The surface this nanobody covers, on a calcium-binding protein from Burkholderiales, is made of loops bearing both charged and hydrophobic side chains, flanked by a helical stretch and short pieces of strand. Computation supplies every structure here and every judgment of whether a mutation helps, harms or preserves binding, with nothing measured.

The target sequence is: LNGGAGSDTYLFGRGDGRDEIHNPDYTADAGLATQDTLRFLEGIDADQLWFRRVNTNLEVSIIGTDDTVRLNSWYGSTPLRIDAFETSSGQTLLSSQVDQLVQAMAAFNPPAPGQITLSQDQRSTLTPVLAASWV

The starting nanobody sequence is: QVQLVQSGGGLVQAGGSLRLSCAASVRDFSDLRAGWYRQAPGKQRELVADIGVFGIANYADSGKGRFTISRDNAKNTVYLQMNRLKPEDTAVYYCHAKDWLTREILAWGQGTQVTVSS

Predicted complex (target, then binder):
Amino acid sequence: LNGGAGSDTYLFGRGDGRDEIHNPDYTADAGLATQDTLRFLEGIDADQLWFRRVNTNLEVSIIGTDDTVRLNSWYGSTPLRIDAFETSSGQTLLSSQVDQLVQAMAAFNPPAPGQITLSQDQRSTLTPVLAASWV
Amino acid sequence: QVQLVQSGGGLVQAGGSLRLSCAASVRDFSDLRAGWYRQAPGKQRELVADIGVFGIANYADSGKGRFTISRDNAKNTVYLQMNRLKPEDTAVYYCHAKDWLTREILAWGQGTQVTVSS
């Protein structure tokens, strides 16, 4: 069974609207080598994902849409985090790299649905961080 | 109305290197994804590498670790550095540009032959 005794893979795609991921309540980090991943389905590239902190949660949105996945308690007092994000084309973002994206993106509003124009400030600020974070 | 002009390519011995270039005509190249497909005789066109508007690269398994894609928005140009070439890399290489959000292909380059002799 996928996601049973070890690693879980969560899926998120265009048209999914607003979803939530509730990581299991960990009783111990000791001795458990789990690998939990959020995979973005076909038609979603890493350049199209916007990362934002909302209260204690991480939200990841597909730029230009209302599709948003919330990862609950990412920033809680005992953080509950998956290990990685993947695109279907094979790009990978480790959870340790998320905060630098969130900080860089916090300087801007996400592009509004339906009208997508990158400013020079967005390009110059985000390009080095995004290019260094996704592999 | 993006036009792409390729350069580079040619004949090289196995283990050698080539750099492909693809220059875009005017407009906001910085808002486009760009990259390379290749087509060997009798095979379907396949992705080699592409690079997004924020410089995030994506590589097909066949070239991962050997190929490097980069872009220079000031020159409206995308580059593919191909190292440690193998005979199976022999193909016509086509650059492309895509709308970064719809992913619609807007243009193809004219094609550049790469031939790797053993």

Residues are numbered sequentially along each chain, without an antibody numbering scheme. At the outset, the binder's CDR1 reaches target R123, D45 and D47, CDR2 lies between the D47 loop and the helical stretch, and CDR3 runs along the loops holding Q48, I63 and I116. Each design is made from, and compared with, the best one so far, called the template.

Predicted affinity following F54->Y turns out far lower. In the template, this CDR2 phenylalanine rests against target D47, L118, L126, T127 and L130, a largely hydrophobic site. Tyrosine keeps the ring but adds a hydroxyl, which may lack room or a hydrogen-bonding partner there. The variant yields no reliable bound structure, so its contacts cannot be examined.

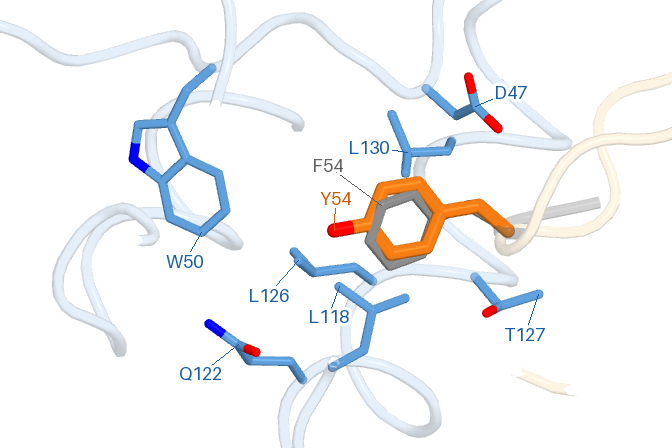
F54->Y beside target D47, L118, L126, T127 and L130, with the old side chain in gray, the new one in orange and target residues in blue. Here and below, any dashes link polar atoms that lie close in one sampled model; the discussion ignores those that don't recur across predictions.

If V53->S is introduced, the computed verdict is a severe impairment. Binder V53, also in CDR2, lies against target D47 and L118 and hydrogen-bonds to D47 through its backbone. Serine could keep that bond in principle, but it offers much less nonpolar surface, which may be why no convincing complex emerges.

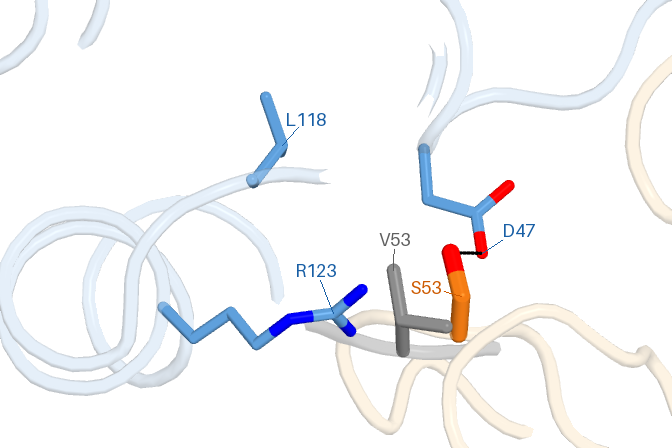
V53->S with target D47, L118 and R123.

With D31->R, modelled binding deteriorates sharply. The CDR1 aspartate forms a salt bridge with target R123. Reversing its charge would put two arginines side by side, and repulsion in place of attraction is a likely reason the binder can no longer be placed with confidence.

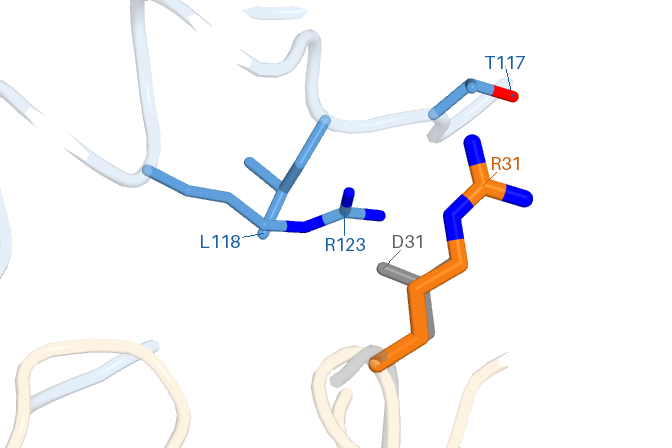
D31->R laid onto the template's pose, near target L118 and R123.

The design carrying S30->W/G52->S is predicted to underperform the template by a wide margin. Binder S30 lies against target R123 and hydrogen-bonds to it, while G52 only grazes D47. Tryptophan removes the serine hydroxyl and adds considerable bulk, and serine puts a side chain where glycine has none. The resulting pose is uncertain, and either mutation could be responsible.

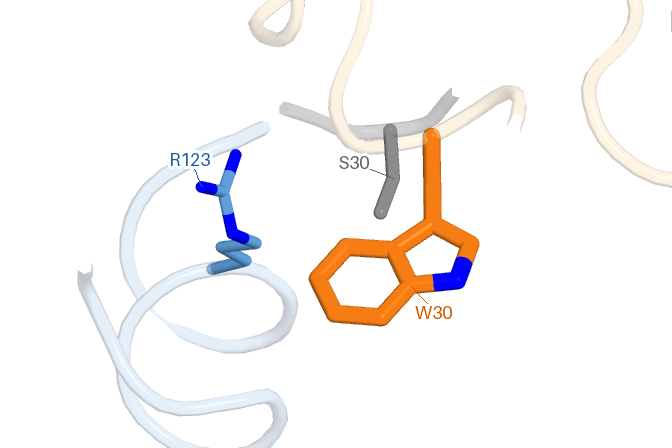
S30->W next to target R123.

Predicted affinity after N58->V is about unchanged. This CDR2 asparagine makes only glancing contact with target S89 and Q91. Valine settles against S89, while binder V53 loses its packing against D47. The small gain and loss may cancel, and the template keeps N58.

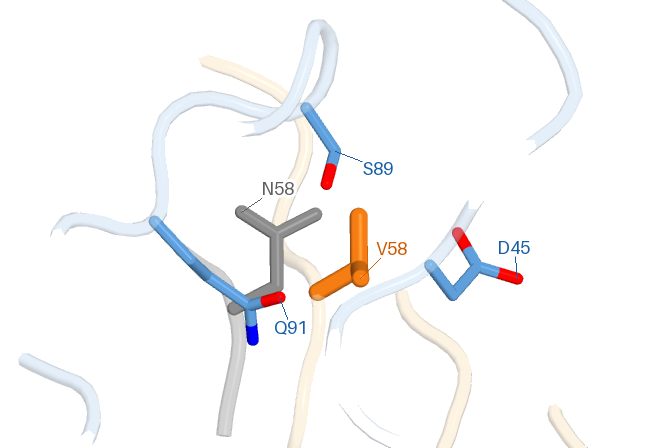
N58->V with target D45, S89 and Q91.

Introducing V53->K brings a large predicted impairment, with no trustworthy pose. A lysine might seem a natural partner for target D47, but the valine it replaces also packs against L118, and the positive R123 is nearby. Together with the serine result, this suggests that the position suits a compact nonpolar side chain.

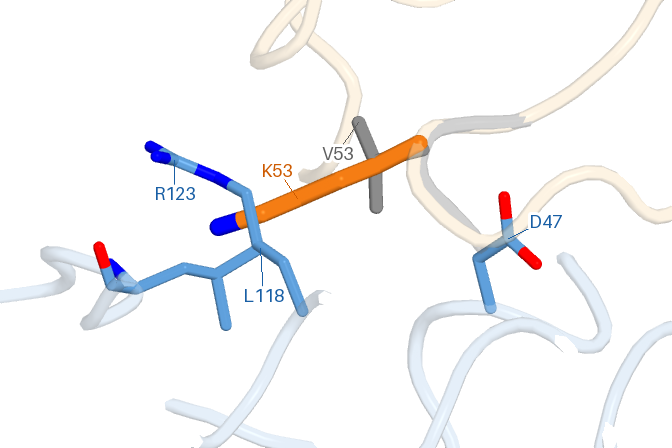
V53->K laid onto the template's pose, among target D47, L118 and R123.

Under G52->K/R103->K, computed binding falls far below the template's. Binder R103, in CDR3, contacts target G43 and forms a salt bridge with D45, and lysine preserves its charge. At position 52, a long side chain replaces a glycine that just brushes D47. The complex cannot be modelled reliably. Crowding at 52 is plausible, but the two mutations cannot be separated.

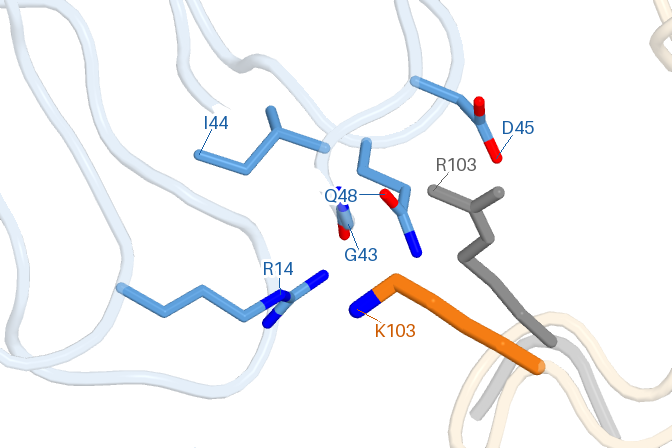
R103->K laid onto the template's pose, near target G43, D45 and Q48.

The W100->L design is expected to trail the template badly. The CDR3 tryptophan spreads over target D47, I63 and L118, and its backbone hydrogen-bonds to Q48. Leucine is hydrophobic too, but probably cannot span the same surface as the broad indole ring, and no dependable binding mode is found.

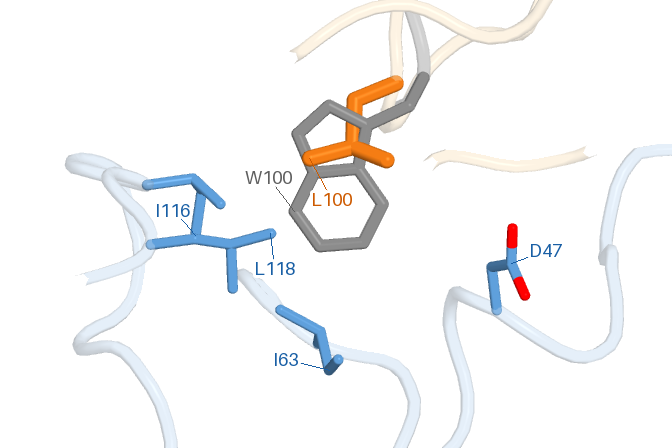
W100->L laid onto the template's pose, with target D47, I63, I116 and L118.

Predicted affinity following R103->L comes out higher. Leucine gives up the salt bridge with target D45 but stays against G43, and binder L101 gains a backbone hydrogen bond to target R14. A salt bridge can be worth little once the cost of stripping water from its charges is paid, and removing the arginine may let CDR3 settle closer to the positive R14. This design becomes the template.

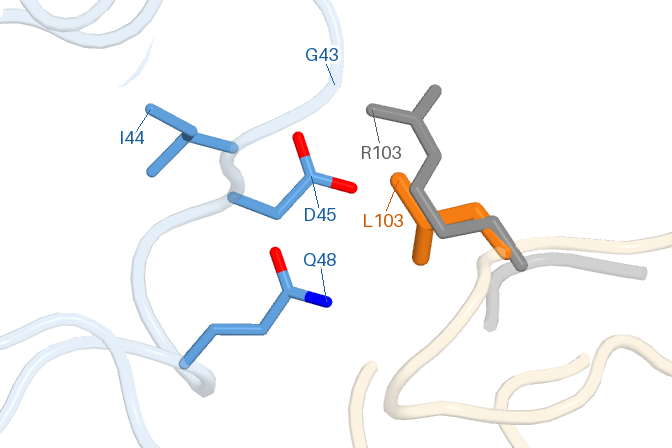
R103->L beside target G43, D45 and Q48.

If F54->L is made on this template, the computed verdict is a heavy loss. The phenylalanine still contacts target D47, L118, L126, T127 and L130, whereas the leucine variant has no well-defined pose. Hydrophobicity alone seems insufficient here, and the site probably needs the size and flat shape of the ring.

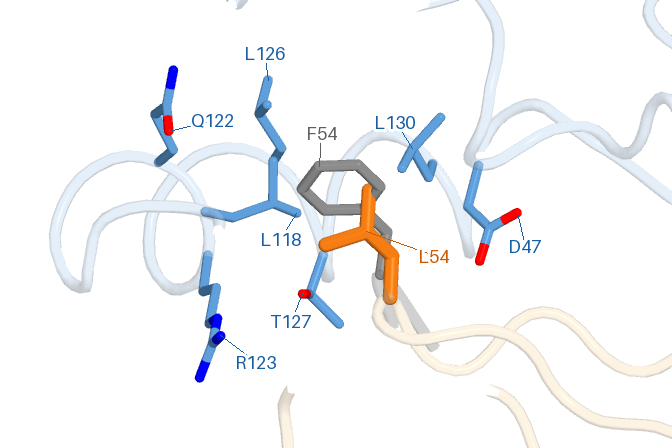
F54->L among target D47, L118, L126, T127 and L130.

With F54->L/L103->V, modelled binding again drops steeply and the pose is unreliable. The pair removes the ring from the helical site and shortens the side chain that rests on target G43. Since F54->L is so damaging alone, this design says little about valine at 103.

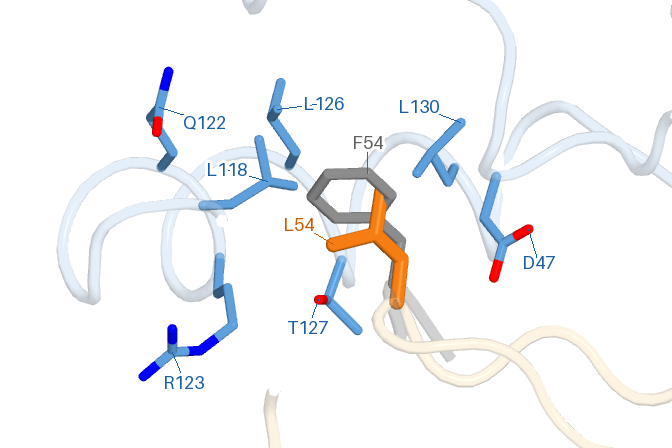
F54->L from the paired design, with target D47, L118, L126, T127 and L130.

The L103->T design is predicted to underperform the template, though it retains a bound pose. Threonine loses leucine's contact with target G43 and only skims Q48, and binder W100 no longer packs against D47. Arginine and leucine both reach G43, so length appears to matter, with the uncharged leucine faring best of the three.

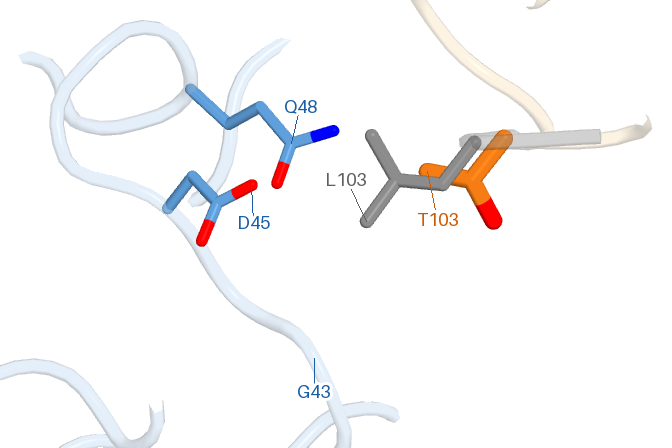
L103->T near target G43, D45 and Q48.

Predicted affinity following W100->L, now in the presence of L103, is far lower. The tryptophan's contacts with target D47, I63 and L118 again give way to an uncertain pose. The improvement at 103 apparently does not make up for a smaller side chain at 100.

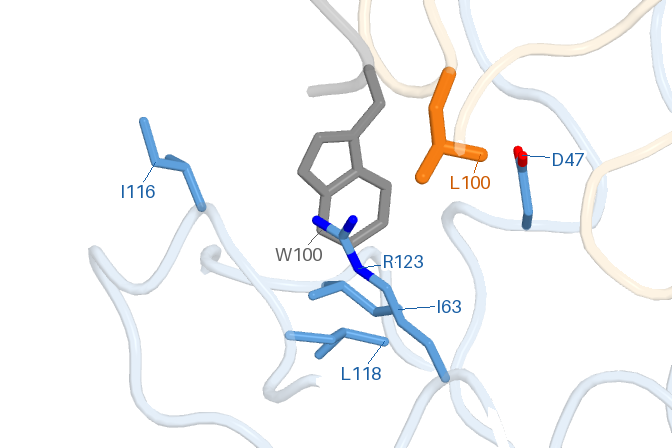
W100->L with target D47, I63, I116 and L118.

If F54->Y is introduced alongside L103, the predicted result is a severe impairment. As before, no credible complex is obtained. With both the larger, more polar tyrosine and the smaller leucine faring poorly, the site formed by target L118, L126, T127 and L130 seems closely matched to phenylalanine.

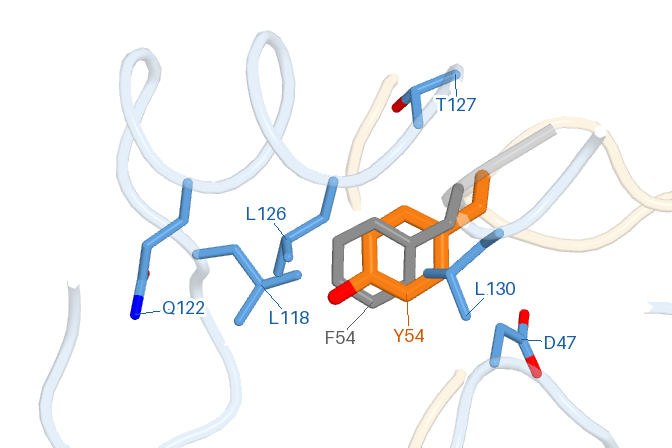
F54->Y among target D47, L118, L126, T127 and L130.

With L101->Y, modelled binding improves greatly. In the template, this CDR3 leucine packs against target I116 and makes backbone hydrogen bonds to R14 and Q48. Tyrosine keeps the I116 contact and the backbone bond to Q48, adds packing against R14, Q48 and I63, and hydrogen-bonds to R14 and the backbone of I63. Elsewhere, binder F54 gains contact with target R123, L103 with D45, and N58 hydrogen-bonds to the backbone of S89.

The contrast with position 54 is useful, because here tyrosine finds polar partners as well as a surface for its ring, which probably explains much of the gain. Y101 joins L103 in the template.

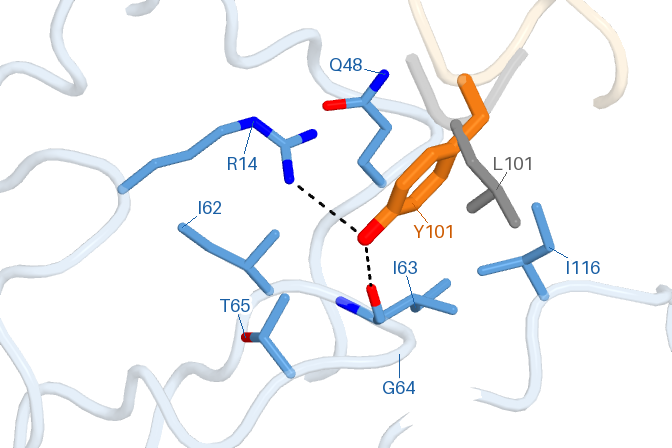
L101->Y with target R14, Q48, I63 and I116.

The design with R33->K/G55->F is predicted to outperform the template. In CDR1, R33 forms salt bridges with target D45 and D47, while lysine keeps the bridge to D45 and packs against it. In CDR2, G55 hardly reaches target T127 and A131, whereas phenylalanine lies against T127. Meanwhile, binder V53 loses contact with L118, and F54 with R123. The added ring may outweigh these losses, but neither mutation is tested alone, so the credit belongs to the pair. Both are kept.

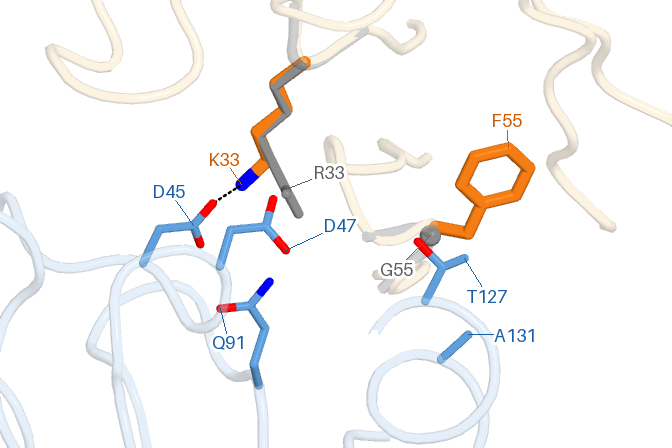
R33->K/G55->F with target D45, D47, T127 and A131.

The best design overall carries R33->K/G55->F/L101->Y/R103->L. It is predicted to bind far better than the starting nanobody, with a confidently modelled interface.

Its sequence is: QVQLVQSGGGLVQAGGSLRLSCAASVRDFSDLKAGWYRQAPGKQRELVADIGVFFIANYADSGKGRFTISRDNAKNTVYLQMNRLKPEDTAVYYCHAKDWYTLEILAWGQGTQVTVSS

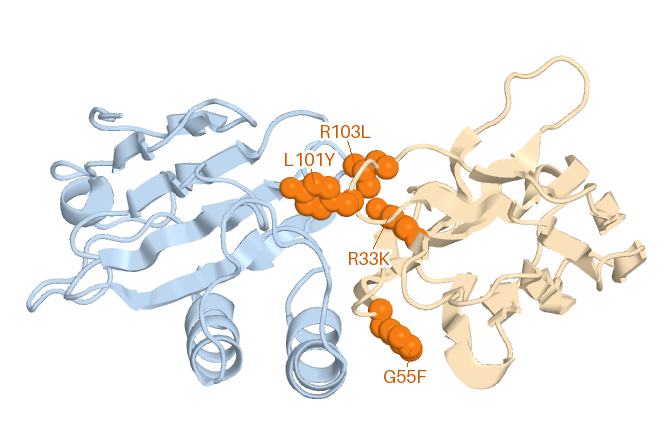
The whole final complex, with the target in pale blue, the binder in pale orange and the side chains that differ from the start as orange spheres.

For this target, the predictions favor an interface carried by aromatic binder residues, each suited to its own site. Position 54 wants phenylalanine against target L118, L126, T127 and L130, position 100 a broad tryptophan over D47, I63 and L118, and position 101 a tyrosine that can both pack and hydrogen-bond around R14 and I63. Around these, they favor a compact nonpolar valine at 53, an acid at 31 facing target R123, and leucine at 103 reaching G43. Lysine at 33, facing target D45, and phenylalanine at 55, on T127, are supported only as a pair, while position 58 accepts either asparagine or valine.

The predictions argue against shrinking the rings at 54 or 100, adding a hydroxyl at 54, putting serine or lysine at 53, reversing the charge at 31, or shortening 103 to threonine. Keeping S30 and G52 is prudent, although the evidence for both comes only from paired mutations.